# Fitting a minibinder to an archaeal tRNA methyltransferase

A proline in a target loop, lying beside a helix rich in arginine and lysine, marks this site. The target is tRNA(Phe) 7-((3-amino-3-carboxypropyl)-4-demethylwyosine(37)-N(4))-methyltransferase from a Euryarchaeota archaeon. All structures and binding outcomes here are computed, not measured.

Target sequence, possibly a single domain: MAANPQSLISSRWEAYRKKHLTKYRLARSRGAVDPAVVPLLDLINASPHYVTTSSCSGRIVLLSTGPTEKKGESFFYRKWHRPVLFEEVWDALKAYSGATLWFKFDPFIIHIGARGLGEALRIVSLARSAGVKIAGVQSADSSKYHVEIRGIDSMAVPVYDGELLVDRRYVKALVRFANKKMARNAARLSKLFSVVSTGL

Starting binder, 84 residues: MSEKVEKILEKLREKLGDDEAVDELRERLEENGFTLQNVLDFALDLFEGDDDKAIRALEIAGDVGEEFAKMDEQEARNFFRNYA

Here is the predicted structure of the unmutated complex.
């Protein structure tokens, strides 16, 4: 009955899941989902108790921050969802002027809607058993729980502040370290997939 | 060393700007138990003979270093395929 509170909650979950599943399938078919996360997202989305709402497999960025470092003043000068070559970063740095610039590695992040608290805690528990310790319920309403699962490999180094703060040799090192973090991040994603595939 | 591999190494040499840069890459790979030849053969197989993609993979393998050495063959294929 549409007036039954339980039926209304179930109906809202199904609409929410259908909406996000449709968005995911379209994005995947267009190649807009990072290939490294696709097996994991497909696995999660195969369950009627879950739906993925956003994802990133990890990225190397040159982030321009404003004078106050507030979100509204930030923009991505460069963004790569892959390892980078030294020249890609160096050429971008030589061409840059503006606000403070940061060279960053951001780990994978996966946002999941779960139908109930039990389901939310289950996927959090699986992530933690895979060694992914930044996993938790971020928010909830009457029909869904929002879970975030995030990698721990990160890097943030200022590279420009009125002038270039780093030289060619140091940028070569930054690129090597960021590429190593991307590889560790990929290994963590692979482990997460393996654990979820057997435990979900 | 095959003619294909020698052609690619010349292309890499031109890209990096000198022989010392190629030698440094070779040394980083050897520190982790790989030869330039092994990694290049792997990358050429993975990318169906695409020289530019194989060269990128070679440079990235050098940067990734010991993390590359920890990968089994399927993990390495997935890593480079996802990021080619």
């Amino acid at each position: 009955m549409a007036a039954n509170p339980q039926s209304l909650i179930s109906s809202r979950w199904e609409a929410y899941r259908k909406k996000h599943l449709t968005k995911y399938r379209l994005a995947r078919s267009r190649g807009a989902v990072d290939p490294a996360v696709v097996p994991l997202l497909d696995l999660i989305n195969a369950s009627p108790h879950y739906v993925t709402t956003s994802s990133c497999s990890g990225r190397i960025v040159l982030l321009s921050t404003g004078p106050t470092e507030k979100k509204g003043e930030s923009f991505f000068y460069r963004k790569w969802h892959r390892p980078v070559l030294f020249e890609e970063v160096w050429d971008a740095l030589k061409a840059y002027s503006g606000a403070t610039l940061w060279f960053k590695f951001d780990p994978f992040i996966i946002h999941i809607g779960a139908r109930g608290l039990g389901e939310a805690l289950r996927i959090v528990s699986l992530a933690r058993s895979a060694g992914v310790k930044i996993a938790g319920v971020q928010s909830a309403d009457s029909s869904k729980y929002h879970v975030e699962i995030r990698g721990i490999d990160s890097m943030a180094v200022p590279v420009y502040d009125g002038e270039l703060l780093v030289d060619r040799r140091y940028v070569k090192a930054l690129v090597r370290f960021a590429n190593k973090k991307m590889a560790r991040n990929a290994a963590r994603l692979s482990k997460l997939f393996s654990v979820v595939s057997t435990g979900l | 060393m095959s003619e294909k591999v020698e052609k690619i190494l010349e292309k890499l040499r031109e890209k990096l700007g000198d022989d010392e840069a190629v030698d440094e890459l070779r040394e980083r790979l050897e520190e982790n138990g790989f030869t330039l030849q092994n990694v290049l053969d792997f990358a050429l197989d993975l990318f169906e003979g695409d020289d530019d993609k194989a060269i990128r993979a070679l440079e990235i393998a050098g940067d990734v270093g010991e993390e590359f050495a920890k990968m089994d063959e399927q993990e390495a294929r997935n890593f480079f395929r996802n990021y080619a």

Every substitution is in the binder, and each mutant is built on the current lead, initially the starting design.

## A21->D + E59->Q + A84->I

Q: How does this mutant compare with the start?

A: It ranks higher and becomes the current lead. Where A21 had no stable contact, D21 forms a salt bridge with target K172, a plausible but unisolated source of the gain. Q59 rests against target L85 as E59 did, and position 84 stays off the interface. Binder F79 loses target P83 and M182, and binder Y83 loses target R82.

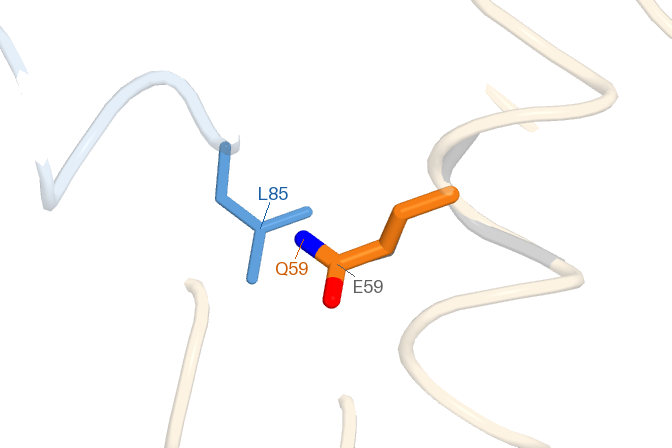
E59->Q beside target L85, with the old side chain gray, the new one orange and target residues blue. Each close-up shows one of several predicted models, with close polar atoms joined by dashes; the discussion ignores those that don't recur across predictions.

## R28->V + D63->L + E67->A

Q: What follows from replacing these charges with hydrocarbon?

A: Predicted affinity is far lower, with no reliable placement on the target. In the lead, R28 lies against target R176, D63 meets R176 and hydrogen-bonds to N179, and E67 pairs with R184. Nonpolar replacements cannot make those polar bonds, which may explain the drop.

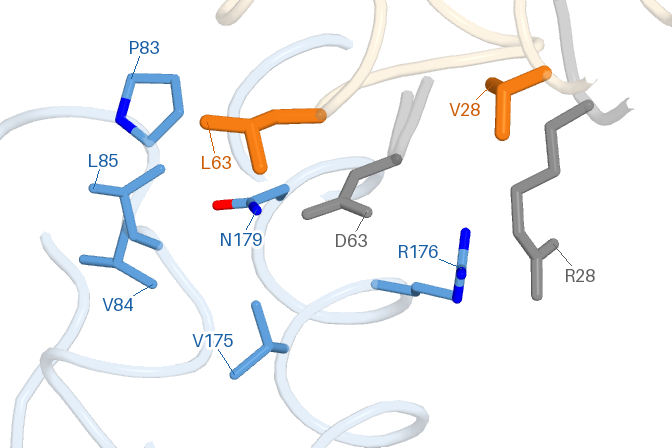
D63->L and R28->V near target V175, R176 and N179.

## L16->Y + N82->W + Y83->S

Q: How does redistributing the aromatic rings fare?

A: The mutant ranks lower. Y16 makes a backbone hydrogen bond with target R168, which L16 only grazed. W82 gives up target P35, keeps A36 and reaches R82, P83, M182 and A186, while S83 retains only P83. Binder F79 regains target P83, but binder R56 loses its salt bridge to target E88. Tryptophan may be an imperfect stand-in for the neighboring tyrosine.

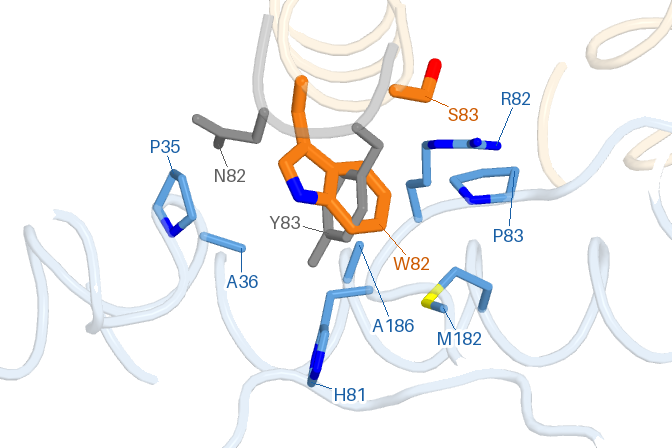
Y83->S and N82->W among target A36, P83, M182 and A186.

## E24->R + R28->E + R56->P + Y83->R

Q: What does rearranging these charges do?

A: Predicted affinity is lower. Positions 24 and 28 lose touch with target R176, even though E28 could attract it. P56 keeps target L85 but not the E88 salt bridge, and proline may strain its helix. Binder R83 covers much of the tyrosine's patch, trading target A36 for R82. New contacts from D63 to target K180, and from F79 to target P83 and M182, apparently do not compensate.

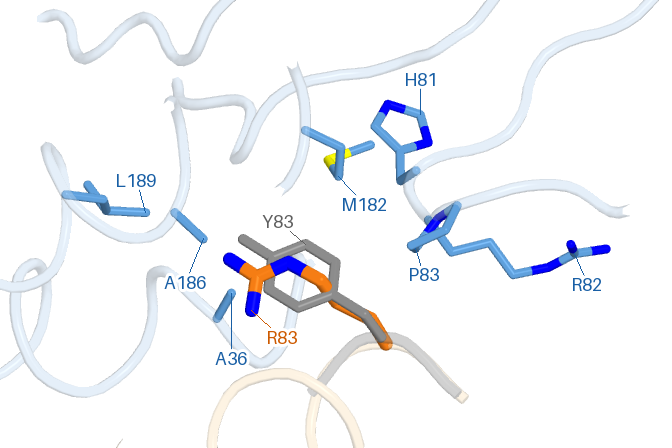
Y83->R beside target R82, P83, M182 and A186.

## R28->V + D63->E + F79->E + N82->D

Q: How does a more acidic binder compare?

A: It ranks far lower, and its position is uncertain. E63 lengthens the side chain that bonded to target N179, while V28 and D82 alter the partners of target R176 and of P35 and A36. E79 puts charge where a ring met target A183 and A186, probably a poor match.

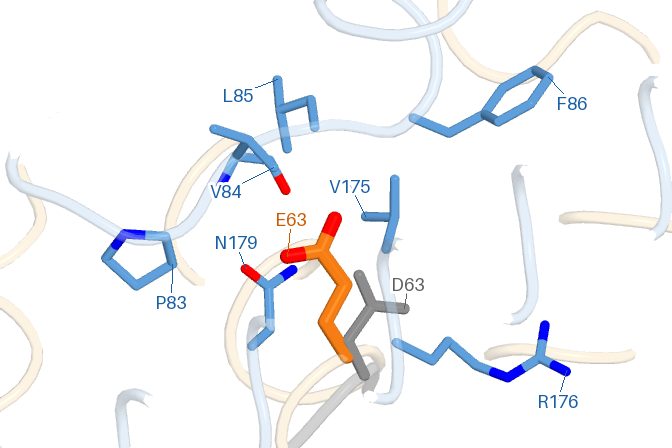
D63->E, overlaid on the lead's pose, near target R176 and N179.

## V64->F + F79->L + Y83->A

Q: What happens when these hydrophobic side chains change size?

A: Predicted affinity falls sharply, and no dependable complex emerges. Phenylalanine may crowd valine's place against target N179 and A183. The smaller L79 and A83 may leave the patch around target M182 and A186 underfilled.

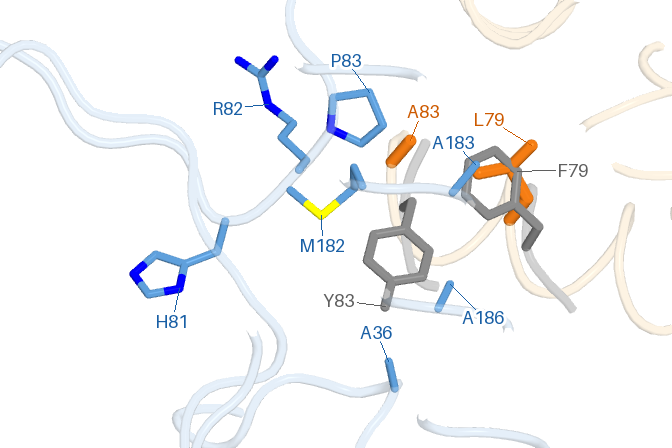
Y83->A and F79->L, overlaid on the lead's pose, near target P83, M182 and A186.

## K15->G + R56->G + V64->H + E67->R

Q: Where does this combination rank?

A: Far lower, without a trustworthy binding geometry. The glycines remove side chains near target L85, including the partner of E88, and may loosen their helices. H64 brings polar bulk toward target A183, and R67 would face target R184 with a like charge.

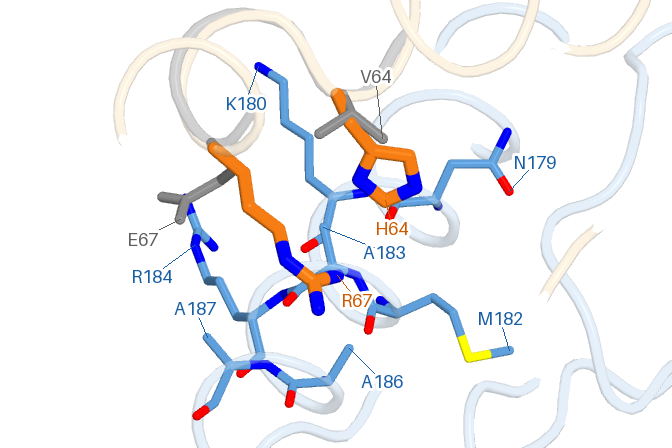
V64->H and E67->R, overlaid on the lead's pose, near target N179, A183 and R184.

## D21->S + R28->H + Q59->K + E67->M

Q: How does the binder fare with fewer acids?

A: Its predicted affinity is much lower, and its placement is unresolved. S21 and M67 cannot form the salt bridges to target K172 and R184, a likely cost. The effects of H28 near target R176 and K59 near L85 cannot be separated from this.

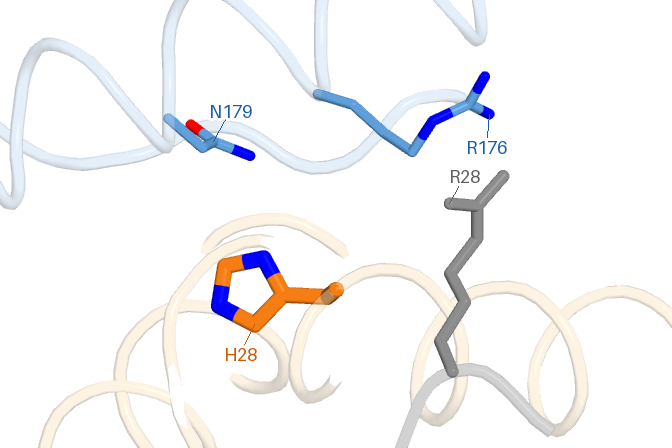
R28->H, overlaid on the lead's pose, near target R176 and N179.

## D21->F + I60->A + Y83->F

Q: What comes of these nonpolar replacements?

A: The mutant ranks far lower and finds no convincing fit. F21 cannot pair with target K172, and A60 shrinks the side chain covering target P83 and L85. Binder F83 lacks only a hydroxyl, but its own effect is unknown.

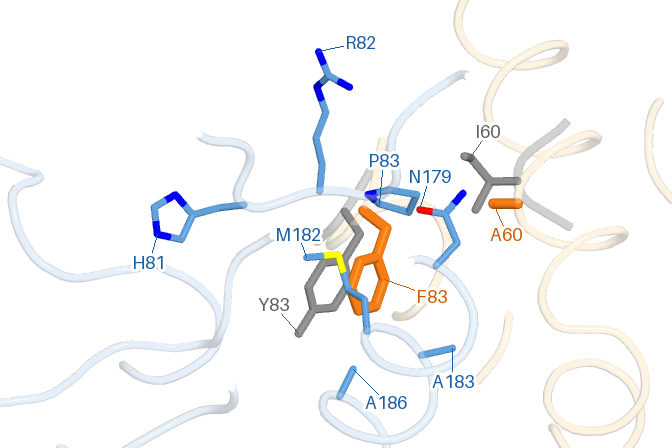
Y83->F and I60->A near target P83, M182 and A186.

## D21->G + I60->L + D63->N + N82->S

Q: How do these mostly conservative substitutions compare?

A: Predicted affinity is far lower, with the docking left in doubt. G21 and N63 remove negative charges facing target K172 and R176, which may matter most. L60 reshapes the contact with target P83 and L85, and S82 shortens the side chain beside target P35 and A36.

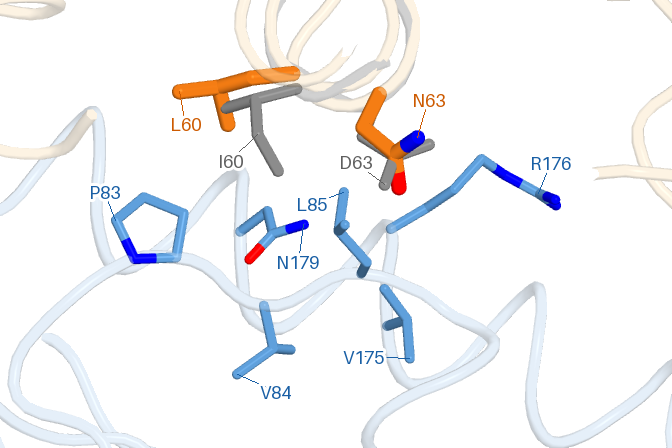
D63->N and I60->L near target P83, L85, R176 and N179.

## I8->V + D23->E + G65->A + Q74->E

Q: What is the result of these substitutions?

A: The mutant ranks higher and takes over as the current lead. None of these positions holds a lasting target contact, before or after. However, binder V64 and E67 now reach target K180, and binder E66 forms a salt bridge with it. Alanine favors helices more than glycine does, so A65 may steady this stretch, though no mutant tests it alone.

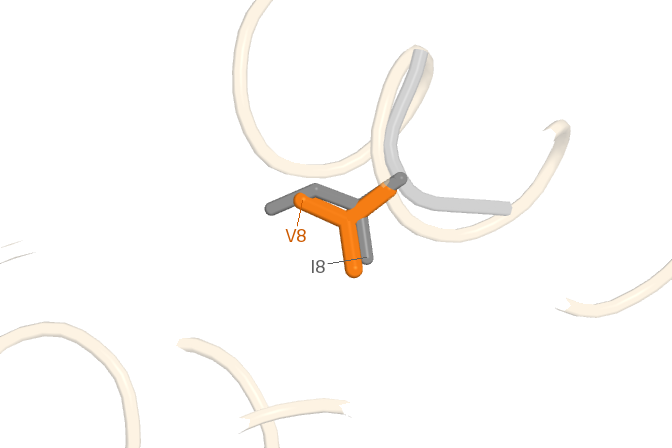
I8->V, with no target residue close enough to be drawn.

## R28->Y + E67->S + N82->S

Q: What do hydroxyl-bearing side chains do here?

A: They leave predicted affinity far lower and the complex ill defined. E67 now bridges target K180 and R184, which a short, neutral serine cannot do. Y28 and S82 also change the partners of target R176, P35 and A36, so the cause may be shared.

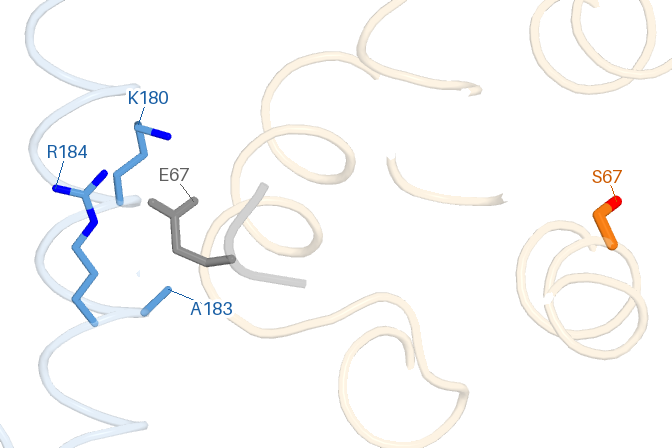
E67->S, overlaid on the lead's pose, near target K180, A183 and R184.

## D21->Q + R56->N + I60->F + F79->I

Q: How does this set measure up?

A: It ranks far lower. Q21 and N56 lose the salt bridges to target K172 and E88, only brushing K172 and L85. F60 keeps target P83 but leaves L85 for N179 and A183, while I79 shifts from target A183 toward A187, keeping A186. Binder Y83 gains a hydrogen bond to the backbone of target S57, apparently too little to offset the losses.

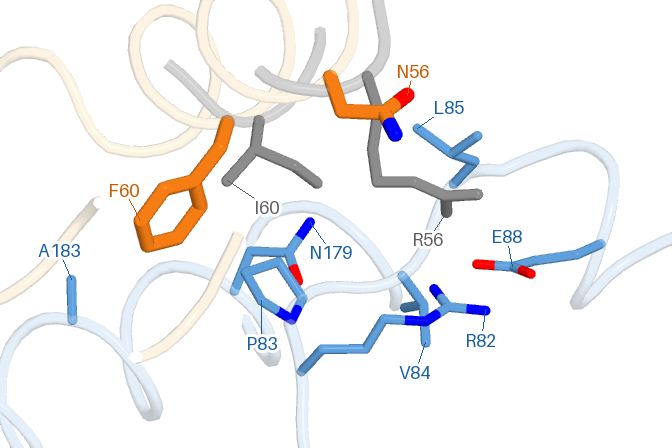
I60->F and R56->N near target P83, L85, E88 and N179.

## K15->R + E67->D + F79->L

Q: What happens when each residue keeps its chemical class?

A: Predicted affinity drops steeply. The lead's K15 forms a salt bridge with target E87, which R15 hardly reaches. D67 keeps its bridges to target K180 and R184 but no longer lies against A183. L79 only skims target A186, and binder I60 loses target L85. Shape and reach seem to matter alongside charge.

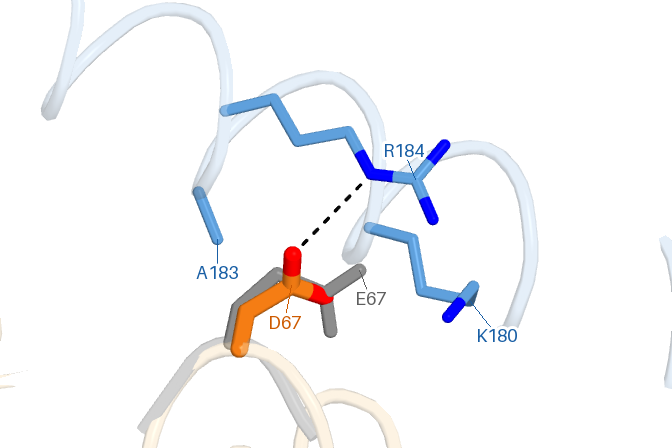
E67->D beside target K180, A183 and R184.

## K15->E + R28->G + D63->N + F79->L

Q: Where does this mutant stand against the current lead?

A: It ranks far lower, with no credible docked arrangement. E15 would repel target E87, and G28 and N63 remove a side chain and a charge beside target R176. L79 again replaces the ring over target A183 and A186. Any of these could contribute.

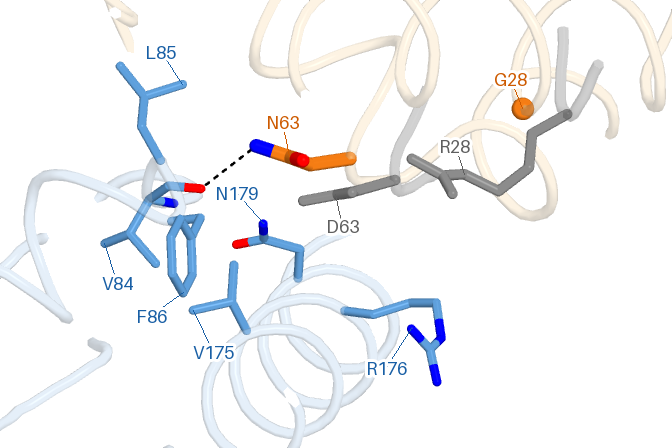
D63->N and R28->G near target R176 and N179.

## What this target wants

The best design carries A21->D + E59->Q + A84->I and I8->V + D23->E + G65->A + Q74->E. It ranks far higher than the start, with a confidently predicted interface.

Final sequence: MSEKVEKVLEKLREKLGDDEDVEELRERLEENGFTLQNVLDFALDLFEGDDDKAIRALQIAGDVAEEFAKMDEEEARNFFRNYI

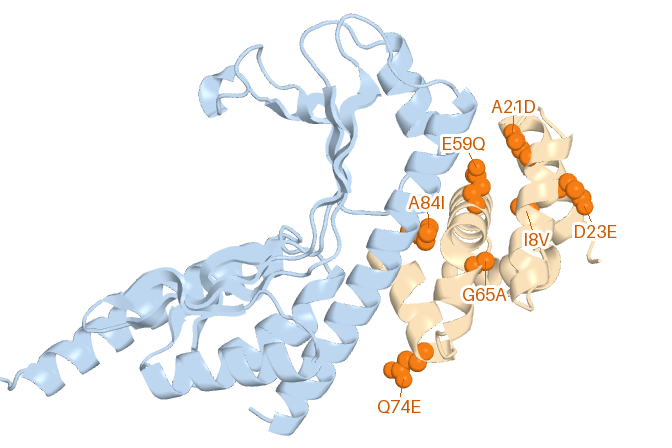
The whole final complex, with the target pale blue, the binder pale orange and side chains that differ from the start as orange spheres.

Because substitutions always came in groups, each preference is an inference. The predictions favor acids along the target's basic helix: binder D21 at K172, D63 at R176 and N179, E66 at K180, and E67 at K180 and R184. Binder K15 and R56 complement target E87 and E88.

They also favor closely fitted hydrophobic side chains: binder I60 on target P83 and L85, V64 on A183, and the rings of F79 and Y83 across the patch around M182 and A186. At the edges, binder Q59 meets target L85, and binder N82 meets target P35 and A36.

The predictions discourage neutralizing or reversing the paired charges, resizing the hydrophobic residues, and assuming that similar side chains are interchangeable. Even binder R28 is worth keeping despite its like charge to target R176: every mutant replacing it ranks lower, for reasons the contacts do not settle.